Student: The target is a GIY-YIG nuclease family protein from Brachybacterium.

Target sequence: MSRRHTHFVYRCLDTEGRVIYVGCTKDVAARMKQHGKTGIAEQTHRLRVTVHPSRDTALEVEREQIALHEPRLNRQIYLMDIASWPEAKLRERLQAELKRRPRVHFRGDANSAIRCLRREYARRFGPMTPTPGSKEQA

Starting minibinder: MAKKKYKFKVDAEGGMTLEEAEKFMRQIFELDDDVPITAEMDKDGKYAKLTAKDDDGDTFIFTFRL

Backbone model:
Amino acid sequence: MSRRHTHFVYRCLDTEGRVIYVGCTKDVAARMKQHGKTGIAEQTHRLRVTVHPSRDTALEVEREQIALHEPRLNRQIYLMDIASWPEAKLRERLQAELKRRPRVHFRGDANSAIRCLRREYARRFGPMTPTPGSKEQA
Amino acid sequence: MAKKKYKFKVDAEGGMTLEEAEKFMRQIFELDDDVPITAEMDKDGKYAKLTAKDDDGDTFIFTFRL
């Protein structure tokens, strides 16, 4: 039996004290071993951990920390993942993320996935065209 | 393959007993059960600092709030 219903949010900090990665896990040791394969652990000078009693609380804290710090490795990994996606996949995934977001009403575009998808789409295909008949001009 | 031990410093904020913190430290730094861990409390009793030294002379530090 697990001794505690313990969930961790961790922040990887570089030598300048900047938060370069944020994650959420039940097992920080296993997660840091995985980060050794990607170089995240190698770039980490300090690991700060917060302890949470539930997964939902930990995920909320993780989201807030990502929005606050905009850690470069979280963004870099996601941008590298989506860089090869065709236009239709980028559009479909953005629509799916927007549907999920309204259910929880996140503030200030805190969902970095939406920002990354919008940036990648614009970079490769120009401004996203709304459905026909919608205003496109600012 | 044995993983490389990482020497980064670790802090945790709340939610741990000394027993839990010792177990956490052994897991994250991959310390064998026979490696001694010393615990020091700060003067206010709010923080504890765990220190371990392995056979290679590397020092590992974990700080947490009680």

Tutor: All the structures and binding outcomes we discuss are computed predictions, with nothing measured.

Student: The first trial changes the binder's glutamate 30 to asparagine. What happens?

Tutor: Predicted affinity is about the same, so the starting design remains the baseline. Glu30, in a loop, forms a salt bridge with the target's Lys33, while neutral Asn30 has no lasting partner. Elsewhere, the binder's Glu13 gains a backbone hydrogen bond to target Val51. The salt bridge appears dispensable.

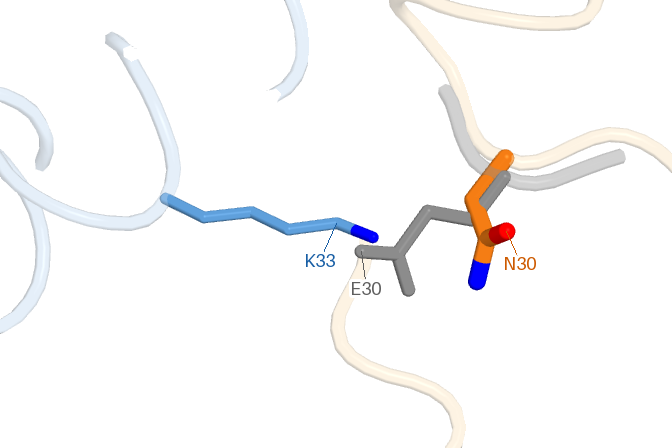
Glutamate 30 to asparagine beside target Lys33, with the old side chain in gray, the new one in orange and target residues in blue. These views use one predicted model apiece and draw its polar contacts as dashes; the description keeps to bonds found in a majority of the models.

Student: What about valine 10 to arginine?

Tutor: That is expected to be a weaker binder, and we drop it. Val10 sits in the binder's first strand, against the target's Leu47. With arginine, no reliable binding arrangement emerges. A long, charged side chain probably suits this hydrophobic spot poorly.

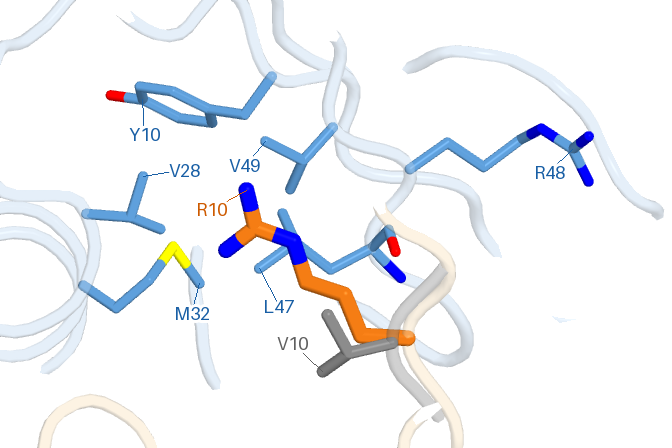
Valine 10 to arginine, laid onto the earlier design's pose, with target Tyr10, Val28, Met32, Leu47, Arg48 and Val49.

Student: And glutamate 13 to lysine, further along that strand?

Tutor: It ranks worse, so the baseline stays. Glu13 makes salt bridges with the target's Arg11 and Arg48 and a backbone hydrogen bond with its Val49. The lysine variant cannot be placed with confidence, plausibly because those arginines repel its positive charge.

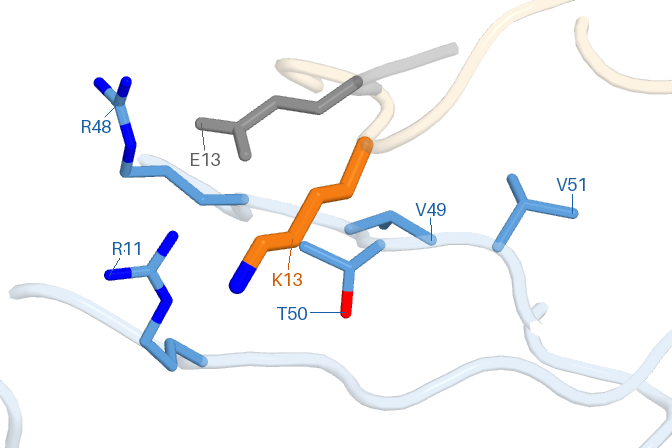
Glutamate 13 to lysine, laid onto the earlier design's pose, with target Arg11, Arg48, Val49, Thr50 and Val51.

Student: How does aspartate 11 to methionine fare?

Tutor: It is a poorer predicted binder and is set aside. Asp11 pairs its charge with the target's Arg46 and Arg48, while its backbone hydrogen-bonds to Leu47 and Val49 of the same target strand. With methionine, the binder's position becomes uncertain, which suggests that negative charge matters here.

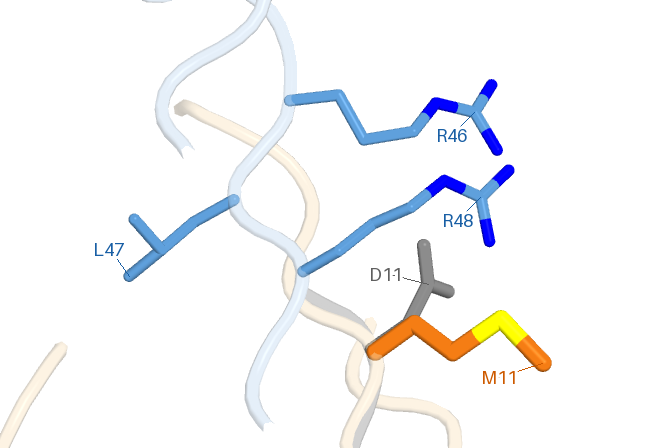
Aspartate 11 to methionine, with target Arg46, Leu47 and Arg48.

Student: What does glutamate 30 to aspartate do?

Tutor: It ranks about level, and we keep Glu30. Aspartate retains the charge but is shorter, and it loses the salt bridge to target Lys33. As with asparagine, the loss seems to cost little.

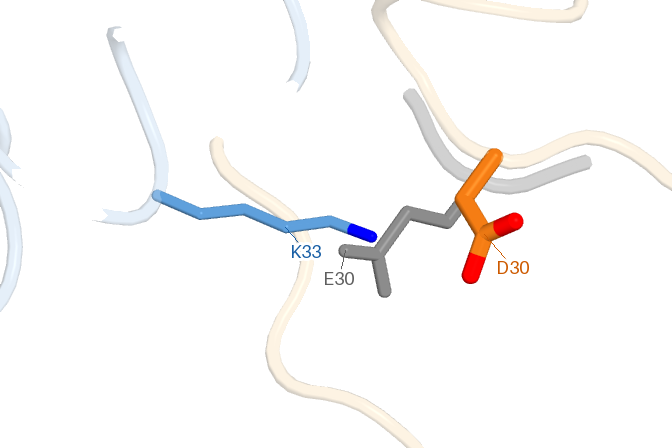
Glutamate 30 to aspartate, with target Lys33.

Student: Next is glutamate 13 to tryptophan.

Tutor: This mutation is expected to enhance affinity, and it enters the baseline. The salt bridges to target Arg11 and Arg48 go, but Trp13 lies against Arg48, and its backbone bonds to Val51 as well as Val49. Aromatic rings pair well with arginine, which may help alongside the longer strand pairing. Lysine's trouble was therefore probably more than just lost salt bridges.

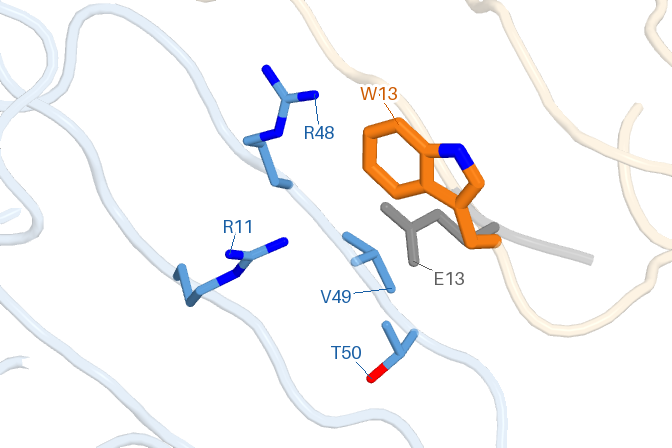
Glutamate 13 to tryptophan, with target Arg11, Arg48, Val49 and Thr50.

Student: In the binder's first helix, what about glutamate 20 to aspartate?

Tutor: That is expected to reduce affinity, so Glu20 stays. It forms a salt bridge with the target's Arg3, whereas Asp20 holds no persistent contact. The shorter side chain may not reach, and aspartate is also less favorable in helices.

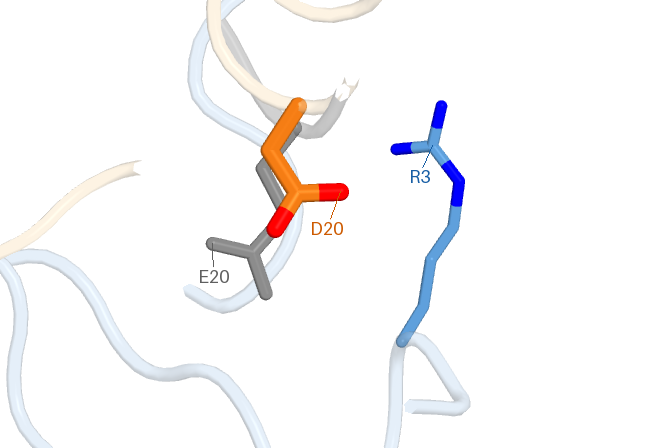
Glutamate 20 to aspartate, with target Arg3.

Student: How about alanine 12 to valine?

Tutor: The result is a better predicted binder, and we carry it forward. Ala12 only grazes the target's Val49, while Val12 rests properly against it, although the binder's Met16 loses touch with target Val51. Valine adds hydrophobic surface and favors strands, and either could contribute.

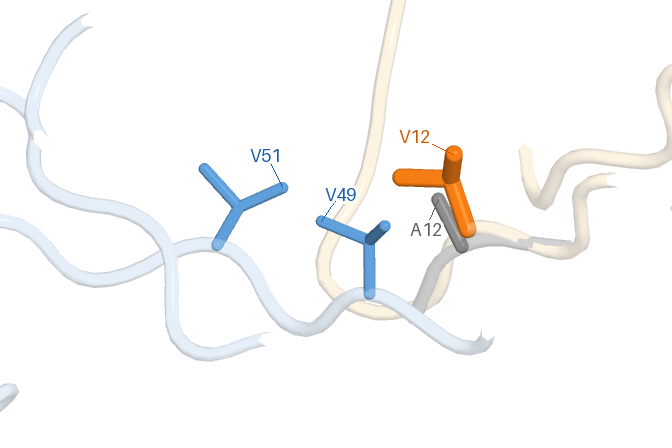
Alanine 12 to valine, with target Val49 and Val51.

Student: And tyrosine 6 to phenylalanine?

Tutor: It ranks better and becomes the baseline. In this binder loop, Tyr6 touches the target's Gly36, Ala41 and Glu42. Phe6 keeps Ala41 but otherwise shifts to Met32 and Lys33. Without the hydroxyl, the ring seems able to settle against the nonpolar parts of those helical residues.

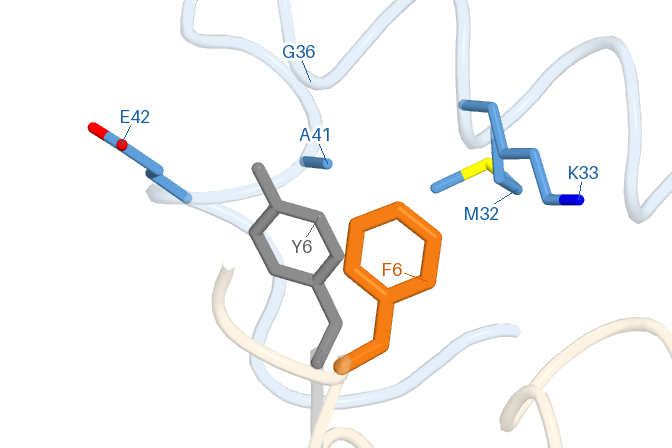
Tyrosine 6 to phenylalanine, with target Met32, Lys33, Gly36, Ala41 and Glu42.

Student: What comes of valine 12 to leucine?

Tutor: It is expected to be a much weaker binder, so Val12 remains. Leu12 reaches the target's Val51 as well as Val49, while the binder's Trp13 loses a contact with target Thr50. That hardly explains so large a drop. Perhaps leucine's bulk or shape disturbs the paired strands.

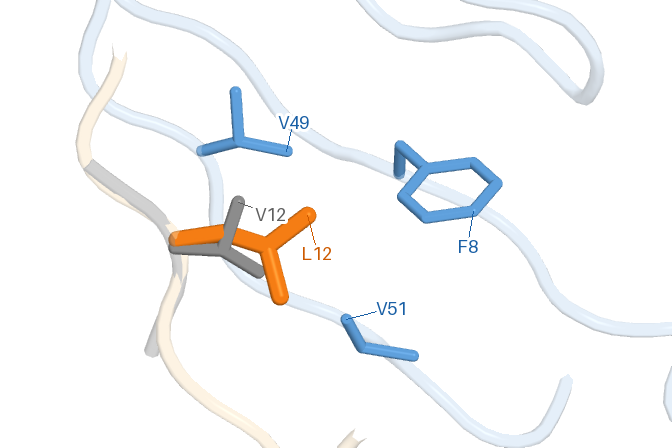
Valine 12 to leucine, with target Phe8, Val49 and Val51.

Student: What if we change aspartate 11 to glutamate?

Tutor: Expected affinity is essentially unchanged, and we retain Asp11. Glu11 preserves the salt bridges to target Arg46 and Arg48 and the backbone bonds to Leu47 and Val49. Its longer side chain also lies along the arginines, with no evident benefit.

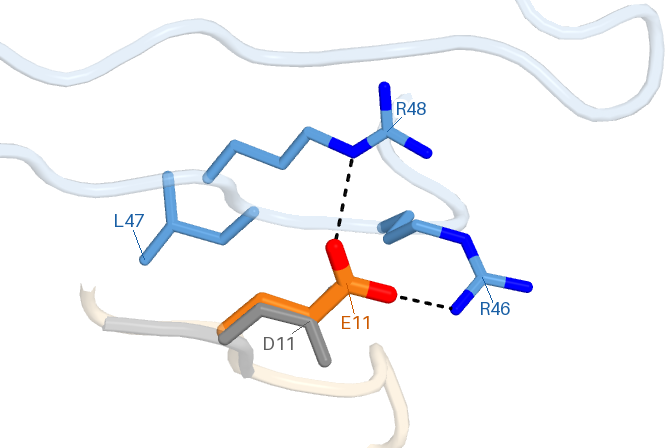
Aspartate 11 to glutamate, with target Arg46, Leu47 and Arg48.

Student: Now lysine 9 to proline, in the loop just before the strand.

Tutor: That is expected to be a stronger binder, and it is our new baseline. Lys9 puts a positive charge next to the target's Arg46. Pro9 removes that charge, still touches Arg46 and keeps the backbone bond to Leu47. Having no amide hydrogen, it gives up the bond to target His45, and the binder's Trp13 also loses its contacts with Arg48 and Thr50. Less repulsion and a stiffer loop may outweigh those losses.

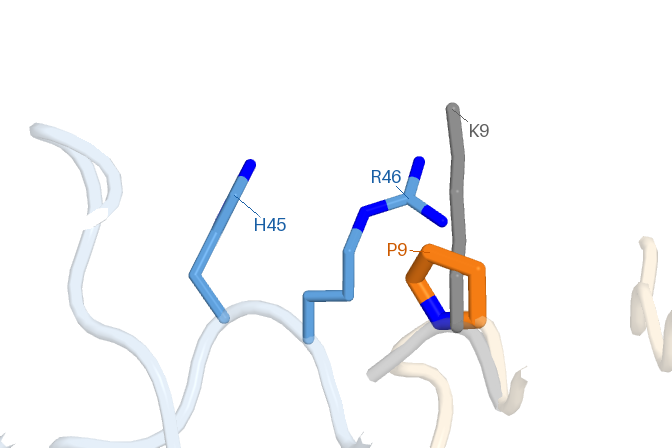
Lysine 9 to proline, with target His45 and Arg46.

Student: With Pro9 in place, how does aspartate 11 to glutamate do?

Tutor: This time it ranks far worse, and Asp11 stays. In this baseline, Asp11 forms a salt bridge with target Arg46 and simply touches Arg48. Glu11 makes salt bridges to both and keeps the backbone bonds, so the contacts do not explain the fall. A mutation's effect can depend on its neighbors, and the proline may leave less freedom to adjust.

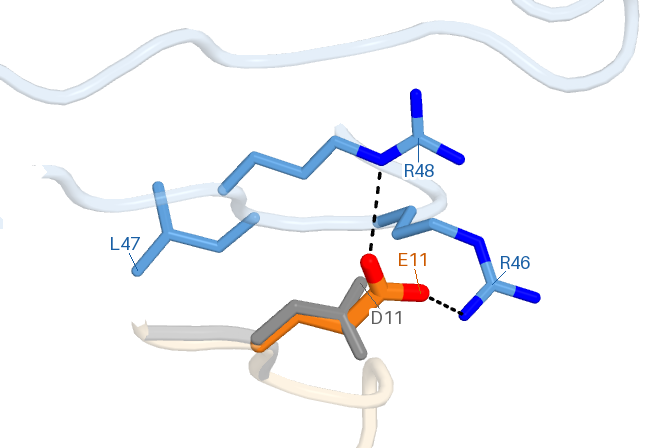
Aspartate 11 to glutamate in the Pro9 design, with target Arg46, Leu47 and Arg48.

Student: What about lysine 4 to phenylalanine?

Tutor: It is a far poorer predicted binder, and we discard it. Neither side chain at this loop position touches the target consistently, so the contacts offer no reason.

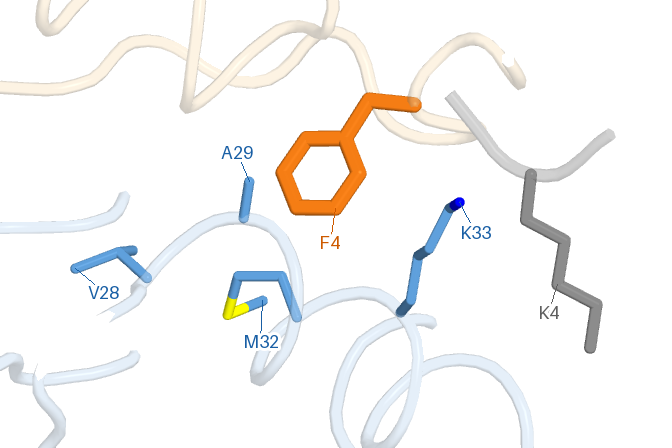
Lysine 4 to phenylalanine, with the old binder laid onto the new pose and target Val28, Ala29, Met32 and Lys33 drawn.

Student: And valine 10 to isoleucine?

Tutor: The mutation is expected to reduce affinity, leaving the baseline as it is. Ile10 meets the target's Leu47 just as Val10 does. Since arginine also ranks below valine, space may be tight, though the contacts do not show that.

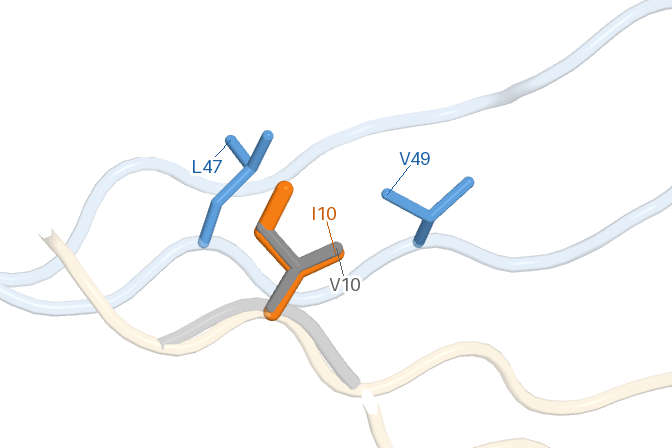
Valine 10 to isoleucine, with target Leu47 and Val49.

Student: How does proline 9 to glutamine turn out?

Tutor: It ranks worse, so we keep Pro9. Gln9 restores the backbone bond to target His45 and maintains the contacts with Arg46 and Leu47. Glutamine is uncharged too, which suggests that proline offers more than the removal of lysine's charge, probably its constrained backbone.

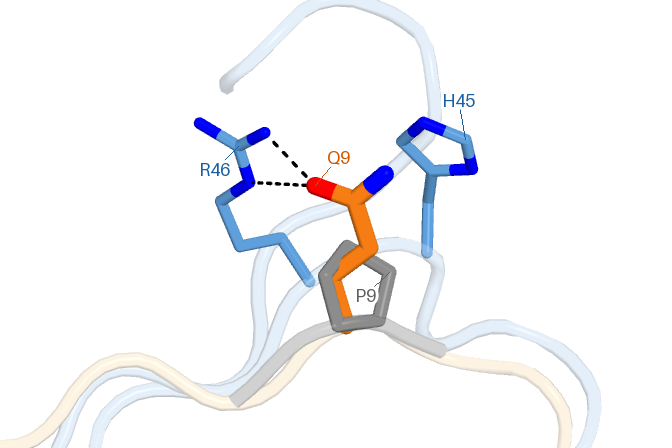
Proline 9 to glutamine, with target His45 and Arg46.

Student: In the first helix, what does glutamine 27 to lysine do?

Tutor: It is about an equal predicted binder, and Gln27 stays. Glutamine only brushes the target's Ala29, whereas lysine leans on it and forms a salt bridge with target Asp27. Such a pair may gain little if water competes for the charges.

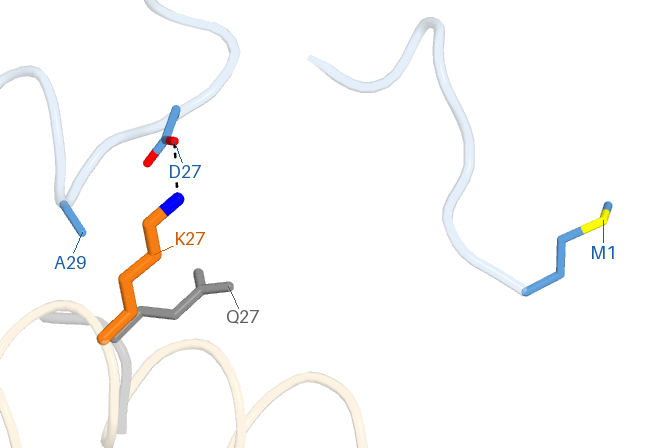
Glutamine 27 to lysine, with target Met1, Asp27 and Ala29.

Student: What about phenylalanine 6 to leucine?

Tutor: That is expected to reduce affinity sharply, so Phe6 stays. Phenylalanine spans the target's Met32, Lys33 and Ala41, but leucine reaches only Met32. The binder's Phe8 picks up a contact with target Arg46, apparently too little to compensate. This site seems to need a broad ring.

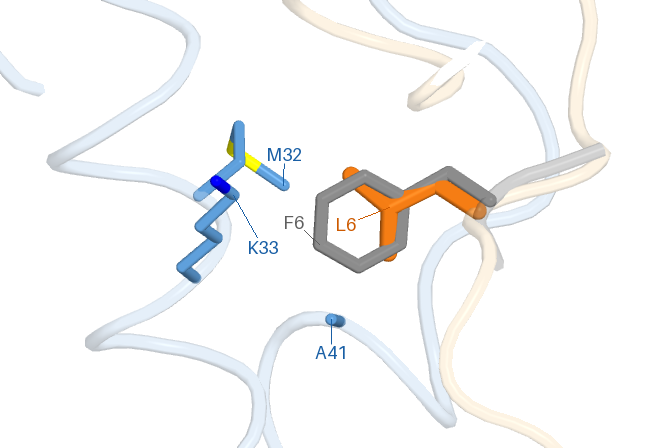
Phenylalanine 6 to leucine, with target Met32, Lys33 and Ala41.

Student: Which design comes out best overall?

Tutor: The one combining tyrosine 6 to phenylalanine, lysine 9 to proline, alanine 12 to valine and glutamate 13 to tryptophan. It ranks far better than the start, and its interface is predicted with confidence.

Final sequence: MAKKKFKFPVDVWGGMTLEEAEKFMRQIFELDDDVPITAEMDKDGKYAKLTAKDDDGDTFIFTFRL

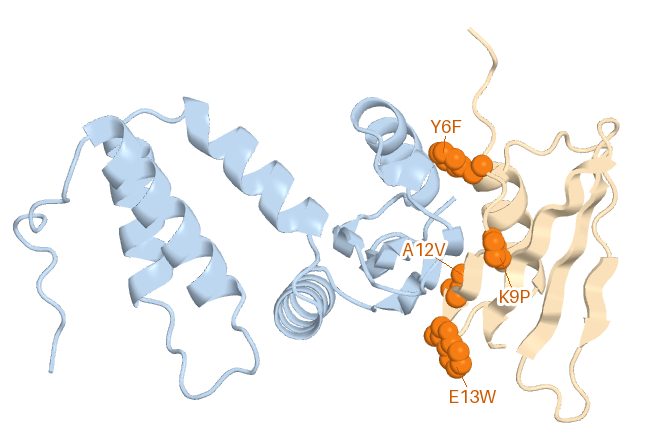
The whole final complex, with the target in pale blue, the binder in pale orange and side chains that differ from the start as orange spheres.

Student: So what does this target want from a binder?

Tutor: The predictions favor backbone pairing, with the binder's Pro9, Asp11 and Trp13 bonding along the target's Leu47, Val49 and Val51. They favor compact valines at binder positions 10 and 12, facing target Leu47 and Val49. Near the target's arginines, they prefer a rigid, uncharged proline at 9, aspartate at 11 and tryptophan at 13, although that ring has no lasting target contact in the final model.

Phenylalanine is favored at binder position 6, across target Met32, Lys33 and Ala41. The binder's Phe8 also covers Met32 and Leu47, while its Phe24 and Ile28 meet target Val28 and Ala29, though no trial tests these positions. Glutamate is preferred to aspartate at 20, whereas salt bridges from 27 and 30 seem optional.

The predictions argue against positive charge at binder positions 9, 10 and 13, side chains larger than valine at 10 and 12, leucine at 6 and phenylalanine at 4. At 11, they disfavor methionine, and also glutamate once Pro9 is present.